A nanobody against the thioredoxin domain of human thioredoxin domain-containing protein 11

The surface this nanobody covers on the thioredoxin domain of human thioredoxin domain-containing protein 11 is made mostly of loops, with a short stretch of helix and part of a strand. It mixes aromatic and aliphatic side chains with acidic and basic ones.

Target sequence: LDPKQALMKLTLESFIQNFSVLYSPLKRHLIGSGSAQFPSQHLITEVTTDTFWEVVLQKQDVLLLYYAPWCGFCPSLNHIFIQLARNLPMDTFTVARIDVSQNDLPWEFMVDRLPTVLFFPCNRKDLSVKYPEDVPITLPNLLRFILHHSD

Starting nanobody sequence: QWQLVESGGGLVQAGGSLRLSCTASGFTLRNKLVGWYRQTAGNEREWVAFIYNERAINYADSVKGRFTISRDNAKNTVYLQMNSLKPEDTAVYYCATRGPGGLLILGKDWYWGQGTPVTVSS

The two are predicted to dock like this:
């Protein structure tokens, strides 16, 4: 492990811990504080075919989940994405999802598999990035993914 | 035949303004994401701006506040108004849109125009 990668890993773990402590209590208080068990309907933006580009091109970082009720992995992701949204600043970051069973997607929105997670960095919307297929979708891994592609 | 034609480039002094046009023929730009990119010799194309509609516009940090993207669907044209131009803005400017087919990954699988050169002298 080279020294730069070791430092990045330590910094990321410290960031995740500090981010959860520093932002979660304040954001939970501002957003309707209490517990991580609060319903997700205020924290996650539901995207439709009609709102897709309006959400994706907003000035914030956007993480977008493509899901459906029949997808084997997708039901387990709901809790993870709720936890992610509770731990991110909503004024600079949008956690979003699109239900492909409820939205008749034209070809330009198509993805080749479910679940798919895309990240649209606020400063480089032209460089959207797909979450790697071989990395488990977990809260720490999503935070690492976001941090790595944020500038 | 799908075609995008850029126009409006030229030579301008630093601090000046230009308005670029991107006109489509053979298809409509209505309900399509349109982007402007720019390129200097030997470098990859650099994203400048995207427009989908009046509520879905985004700019690269290097041009925010100086450039304005807009569209006129009746003329099948997207504009890039470039104000307060700097020598660093010197490039060939391309407009681009998503073609039929392809993956939903921005910045790839675009149809491109031929480009319009912009030179900003100091």
């Amino acid at each position: 492990l080279d020294p730069k990668q070791a430092l990045m890993k330590l910094t990321l773990e410290s960031f995740i811990q500090n981010f959860s402590v520093l932002y979660s209590p304040l954001k939970r208080h501002l957003i309707g504080s209490g517990s991580a068990q609060f319903p997700s309907q205020h924290l996650i933006t539901e995207v439709t075919t009609d709102t897709f580009w309006e959400v994706v091109l907003q000035k914030q970082d956007v993480l977008l989940l493509y899901y459906a009720p029949w997808c084997g992995f997708c039901p387990s992701l709901n809790h993870i994405f709720i936890q992610l949204a509770r731990n991110l600043p909503m004024d600079t970051f949008t956690v979003a999802r699109i239900d492909v069973s409820q939205n008749d997607l034209p070809w330009e929105f198509m993805v080749d598999r479910l679940p798919t997670v895309l990240f649209f960095p606020c400063n480089r919307k032209d460089l959207s990035v797909k979450y790697p297929e071989d990395v488990p979708i977990t809260l720490p891994n999503l935070l690492r993914f976001i941090l790595h592609h944020s500038d | 035949q799908w075609q995008l034609v850029e126009s409006g480039g030229g030579l301008v002094q630093a601090g000046g303004s230009l308005r670029l046009s991107c006109t489509a023929s053979g298809f409509t730009l209505r309900n399509k994401l349109v982007g402007w990119y720019r390129q200097t010799a030997g470098n990859e194309r650099e994203w400048v701006a995207f427009i989908y509609n009046e509520r879905a516009i985004n700019y690269a940090d290097s041009v925010k506040g100086r450039f304005t993207i807009s569209r006129d669907n009746a003329k099948n044209t997207v504009y890039l108004q470039m104000n307060s131009l700097k020598p660093e803005d010197t490039a060939v400017y391309y407009c681009a849109t998503r073609g039929p087919g392809g993956l939903l990954i921005l910045g790839k699988d675009w149809y491109w125009g031929q480009g319009t050169p912009v030179t900003v002298s100091s």

Residues are numbered sequentially along each chain, not by an antibody scheme. Every structure and every gain or loss in binding is a computational prediction, and none has been checked by experiment. Each candidate makes one substitution in the parent sequence, meaning the best design at that point.

N58Q in the binder's CDR2 is predicted to give a poorer binder than the parent sequence and is dropped. Neither the starting nanobody nor this candidate can be placed reliably on the target, so no contacts explain the cost of lengthening the amide side chain.

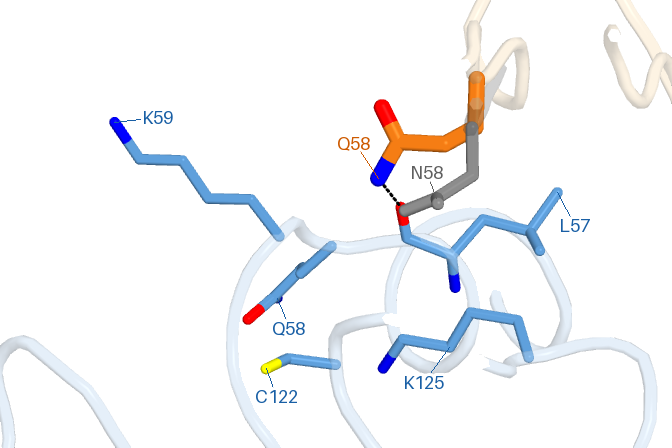
Binder N58Q, with the old side chain in gray, the new one in orange and target residues, including L57, Q58 and K59, in blue. Only one of the repeated predictions is pictured each time, with dashes for its possible hydrogen bonds; the text follows the consensus of the predictions, so the two can differ.

Variant N58D is predicted to lower affinity and is also dropped. Aspartate keeps roughly the shape of asparagine but adds a negative charge and gives up a hydrogen-bond donor. With the binding geometry uncertain, neither change can be singled out.

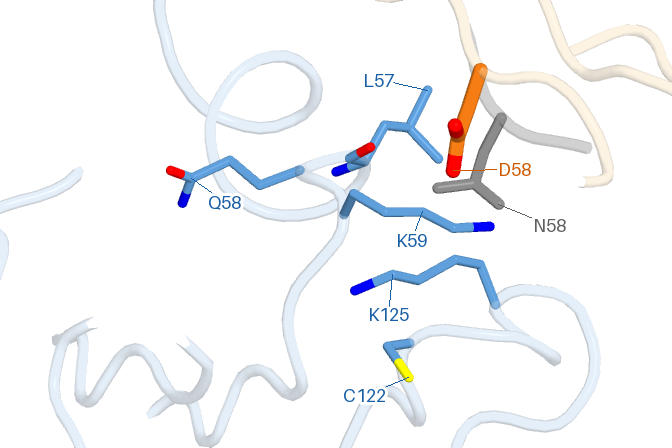
Binder N58D, shown with target L57, Q58, K59, C122 and K125.

With L106V in CDR3, predicted affinity stays about level, and the parent sequence is unchanged. Valine is shorter than leucine but likewise branched and hydrophobic. The model gives no dependable picture of what either touches here.

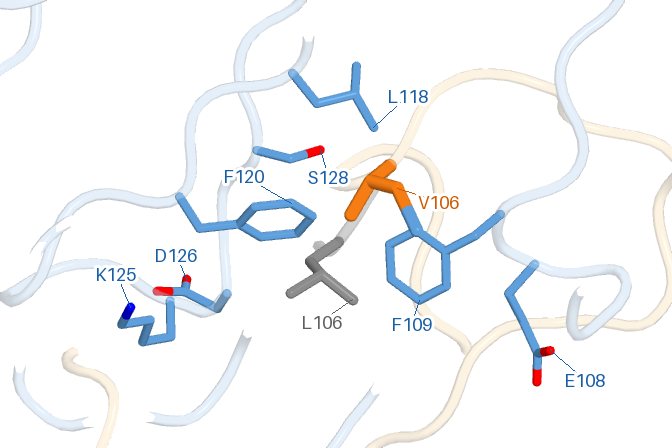
Binder L106V among target residues including F109, L118, F120 and S128.

The modeled complex suggests that L33Y in CDR1 loosens binding to the target, so leucine stays. Tyrosine brings a larger, flatter side chain with a polar tip, but the nanobody's placement is too doubtful to show why that fares worse.

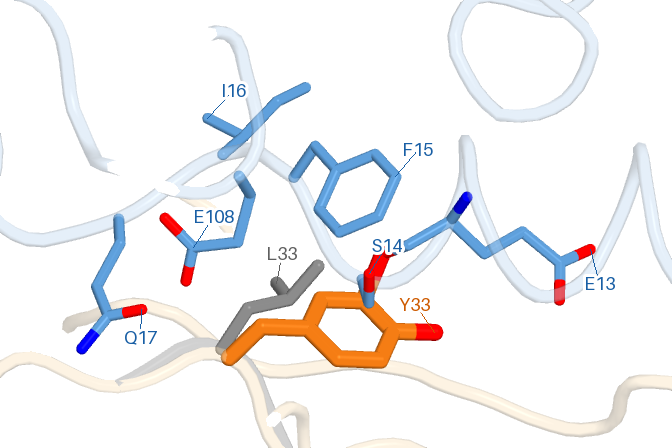
Binder L33Y with target E13 to Q17 and E108, the old binder overlaid on the new pose.

A56G in CDR2 seems to hurt predicted binding and is discarded. Glycine removes a methyl group and makes the backbone more flexible. Either could matter, and there are no trustworthy contacts to decide between them.

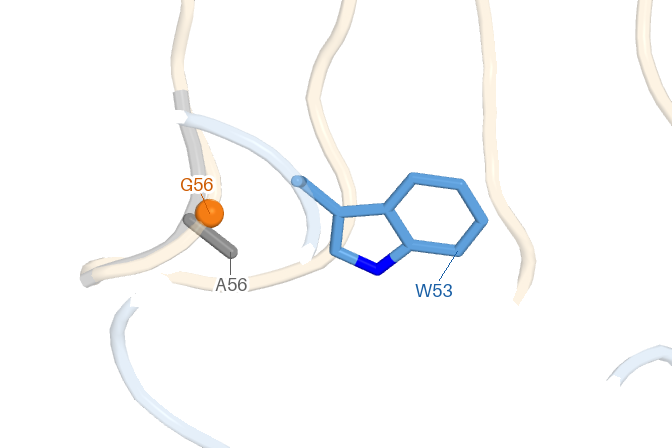
Binder A56G with target W53, the old binder overlaid on the new pose.

G101L in the binder's CDR3 is expected to give a poorer binder than the parent sequence, which keeps its glycine. Leucine adds bulk and limits the turns a loop can make. That is a possible cause, though the complex is too poorly defined to confirm it.

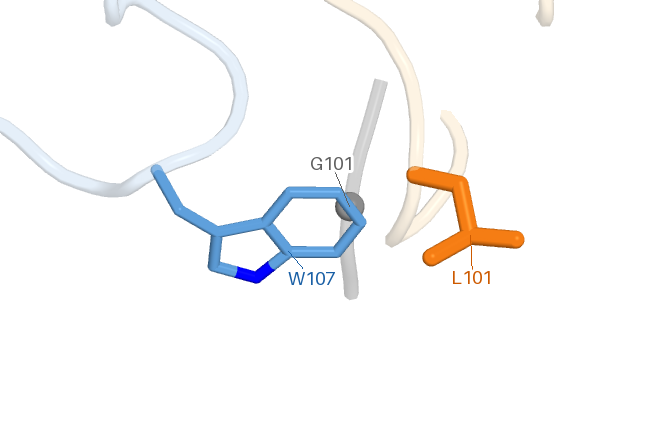
Binder G101L, shown with target W107.

Variant R98I, in CDR3, is predicted to enhance affinity and becomes the parent sequence. With arginine, the nanobody has no well-defined position on the target. With isoleucine it has one, and binder I98 rests against target W53 and W107. A compact hydrocarbon side chain plausibly suits these two tryptophans better than a long, charged one, which is costly to remove from water. All later candidates carry I98.

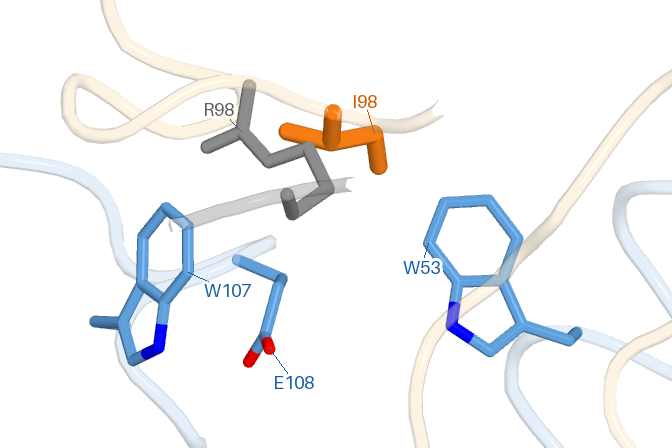
Binder R98I, shown with target W53, W107 and E108.

With L106G, predicted affinity improves, and the parent sequence becomes R98I+L106G. Binder L106 only grazes target S128, and the glycine has no lasting contact with the target. Elsewhere, the binder's framework residue W112 comes to lie against target D126. The benefit is therefore probably indirect: losing the side chain or freeing the backbone may help CDR3 and its neighbors settle. Valine, which keeps a branched side chain, made no clear difference at this position, although it was tried before R98I.

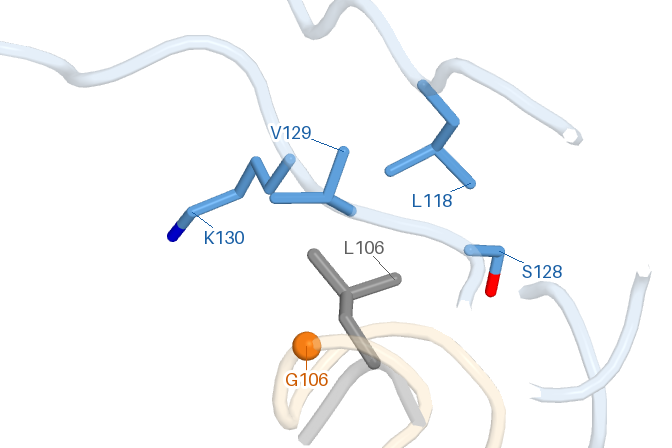
Binder L106G, shown with target L118, S128, V129 and K130.

The modeled complex suggests that L104I in CDR3 leaves binding essentially unchanged, and it is not carried forward. Both isomers sit against target V111 and K130, so this spot appears to accept either branching pattern. Binder R55 gains a contact with target E54, while binder N58 and W112 lose their packing against target K59 and D126, respectively, with no evident net effect.

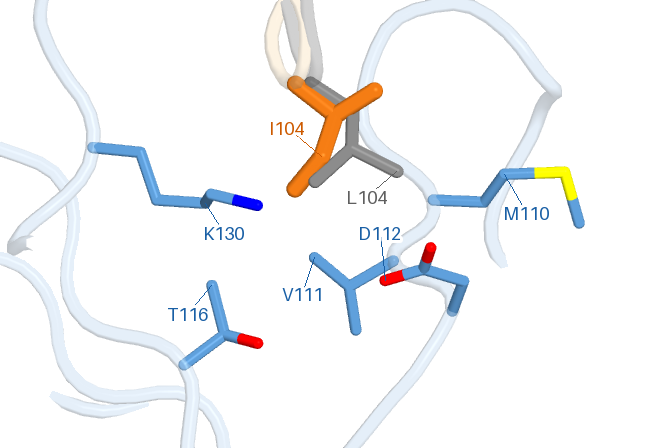
Binder L104I among target residues including V111, D112 and K130.

W110V in CDR3 seems to hurt predicted binding severely and is rejected. In the parent sequence, binder W110 lies against target D126. With valine, the nanobody no longer has a reliable placement. The broad indole ring may cover this target loop, or brace CDR3, in a way that a small aliphatic group cannot. The lost contact alone does not explain so large a drop.

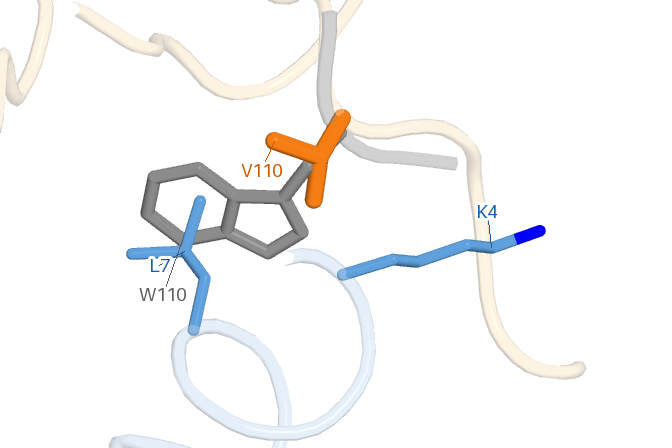
Binder W110V with target K4 and L7, the old binder overlaid on the new pose.

Y52F in the binder's CDR2 is computed to be on par with the parent sequence, so tyrosine stays. Either ring packs against target W53, which suggests that the hydroxyl contributes little.

Polar contacts rearrange elsewhere in this candidate. Binder Y37 gains a hydrogen bond to the backbone of target D126, and binder E44 forms a salt bridge with target K4 while approaching the like-charged target D151. The salt bridges from binder K32 to target E108 and from binder D61 to target K59 disappear, as does the packing of binder N58 against that lysine. These changes may offset one another or simply count for little.

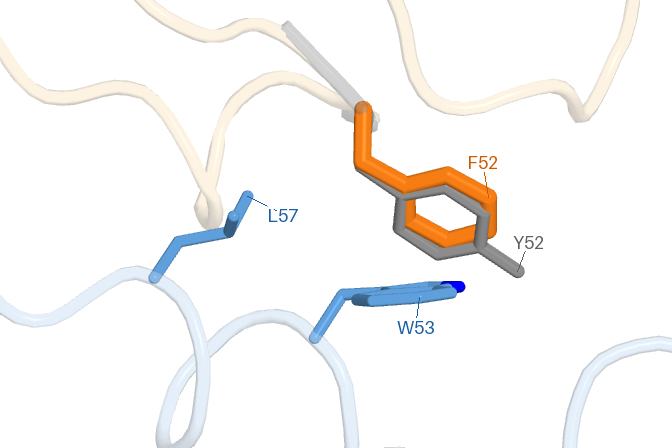
Binder Y52F, shown with target W53 and L57.

Variant A56R is predicted to lower affinity and is set aside. Alanine sits against target W53 and E54, and arginine keeps both contacts while adding hydrogen bonds to their backbone. Binder L103 also gains contact with target E108, and the backbone of binder G107 hydrogen-bonds to target S128. In exchange, binder K32 loses its salt bridge to target E108, and binder N58 loses its hold on target L57 and K59.

This trade does not by itself explain the result. Since glycine also fared worse, in the starting sequence, position 56 may prefer a small side chain that reaches the target helix without disturbing the rest of CDR2.

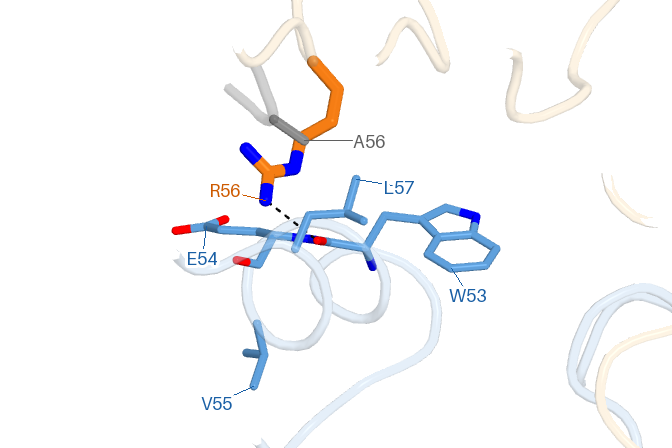
Binder A56R, shown with target W53, E54, V55 and L57.

With L104P, predicted affinity falls below that of the parent sequence, and leucine is kept. Proline gives up the packing against target V111 and K130 and makes a backbone hydrogen bond to target S128 instead. The nanobody also shifts. Binder F50 and R55 now meet target D126 and E54, respectively, and binder N58 hydrogen-bonds to the backbone of target Q58. Binder R45 loses its backbone hydrogen bond to target R124, while binder A56 and N58 come away from target W53 and K59.

Because isoleucine is tolerated here, the likely problem is proline's ring, which shortens the side chain's reach and constrains the loop.

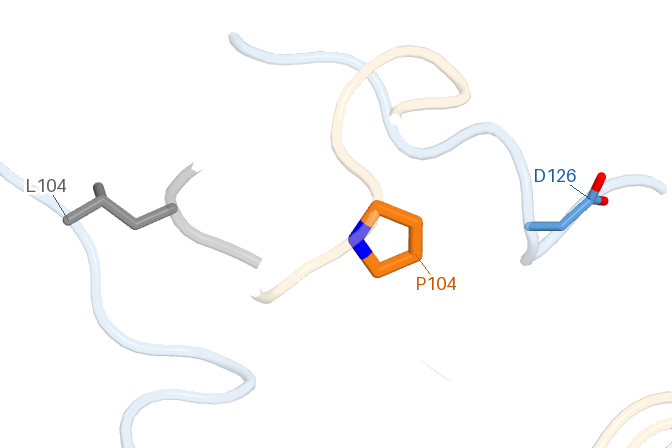
Binder L104P with target D126, the old binder overlaid on the new pose.

The modeled complex suggests that N58Q, now made on R98I+L106G, tightens binding to the target, and it is kept. Binder N58 hydrogen-bonds to the backbone of target L57 and touches target K59, whereas the glutamine simply packs against target L57. Its extra methylene may fit that leucine better, but the contacts do not fully account for the gain. The same substitution was unfavorable in the starting sequence, so its value apparently depends on the interface formed after the CDR3 changes.

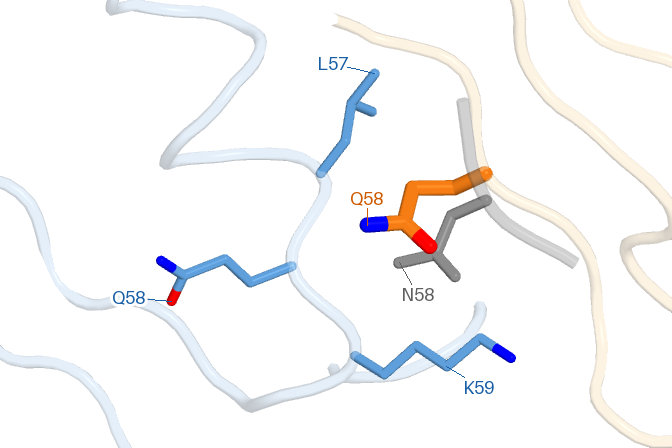
Binder N58Q, shown with target L57, Q58 and K59.

The best design overall is N58Q+R98I+L106G. It is predicted to bind far better than the starting nanobody, with moderate confidence in the modeled interface.

Final nanobody sequence: QWQLVESGGGLVQAGGSLRLSCTASGFTLRNKLVGWYRQTAGNEREWVAFIYNERAIQYADSVKGRFTISRDNAKNTVYLQMNSLKPEDTAVYYCATIGPGGLLIGGKDWYWGQGTPVTVSS

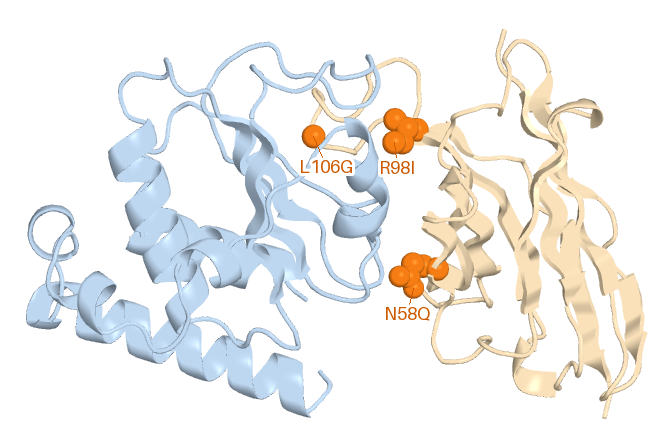
The whole final complex, with the target in pale blue, the binder in pale orange and the side chains that differ from the start as orange spheres.

The predictions favor a binder that covers target W53 and L57 with hydrophobic surface. Binder L33, Y52, A56, I98 and L103 gather around the tryptophan, and binder L33, F50 and Q58 meet the leucine. Binder L103 also reaches target F52, F109, L118 and F120, and pairs its backbone with that of target E108, although no candidate tests this position. In a second patch, binder Y37, W110 and W112 lie against target D126. Salt bridges to target E54, K59 and E108 complete the interface, but the latter two can be traded for other contacts without a clear predicted cost.

On the binder, the favored choices are isoleucine over arginine at 98, tryptophan at 110, an aromatic ring at 52, alanine at 56, leucine or isoleucine at 104, and glycine at 106. Glutamine is favored at 58 only with the CDR3 changes in place. The predictions argue most strongly against valine at 110, and also against proline at 104 and arginine at 56, despite the hydrogen bonds those two add. Tyrosine at 33, glycine at 56, aspartate at 58 and leucine at 101 are disfavored as well, though each was tried only in the starting sequence.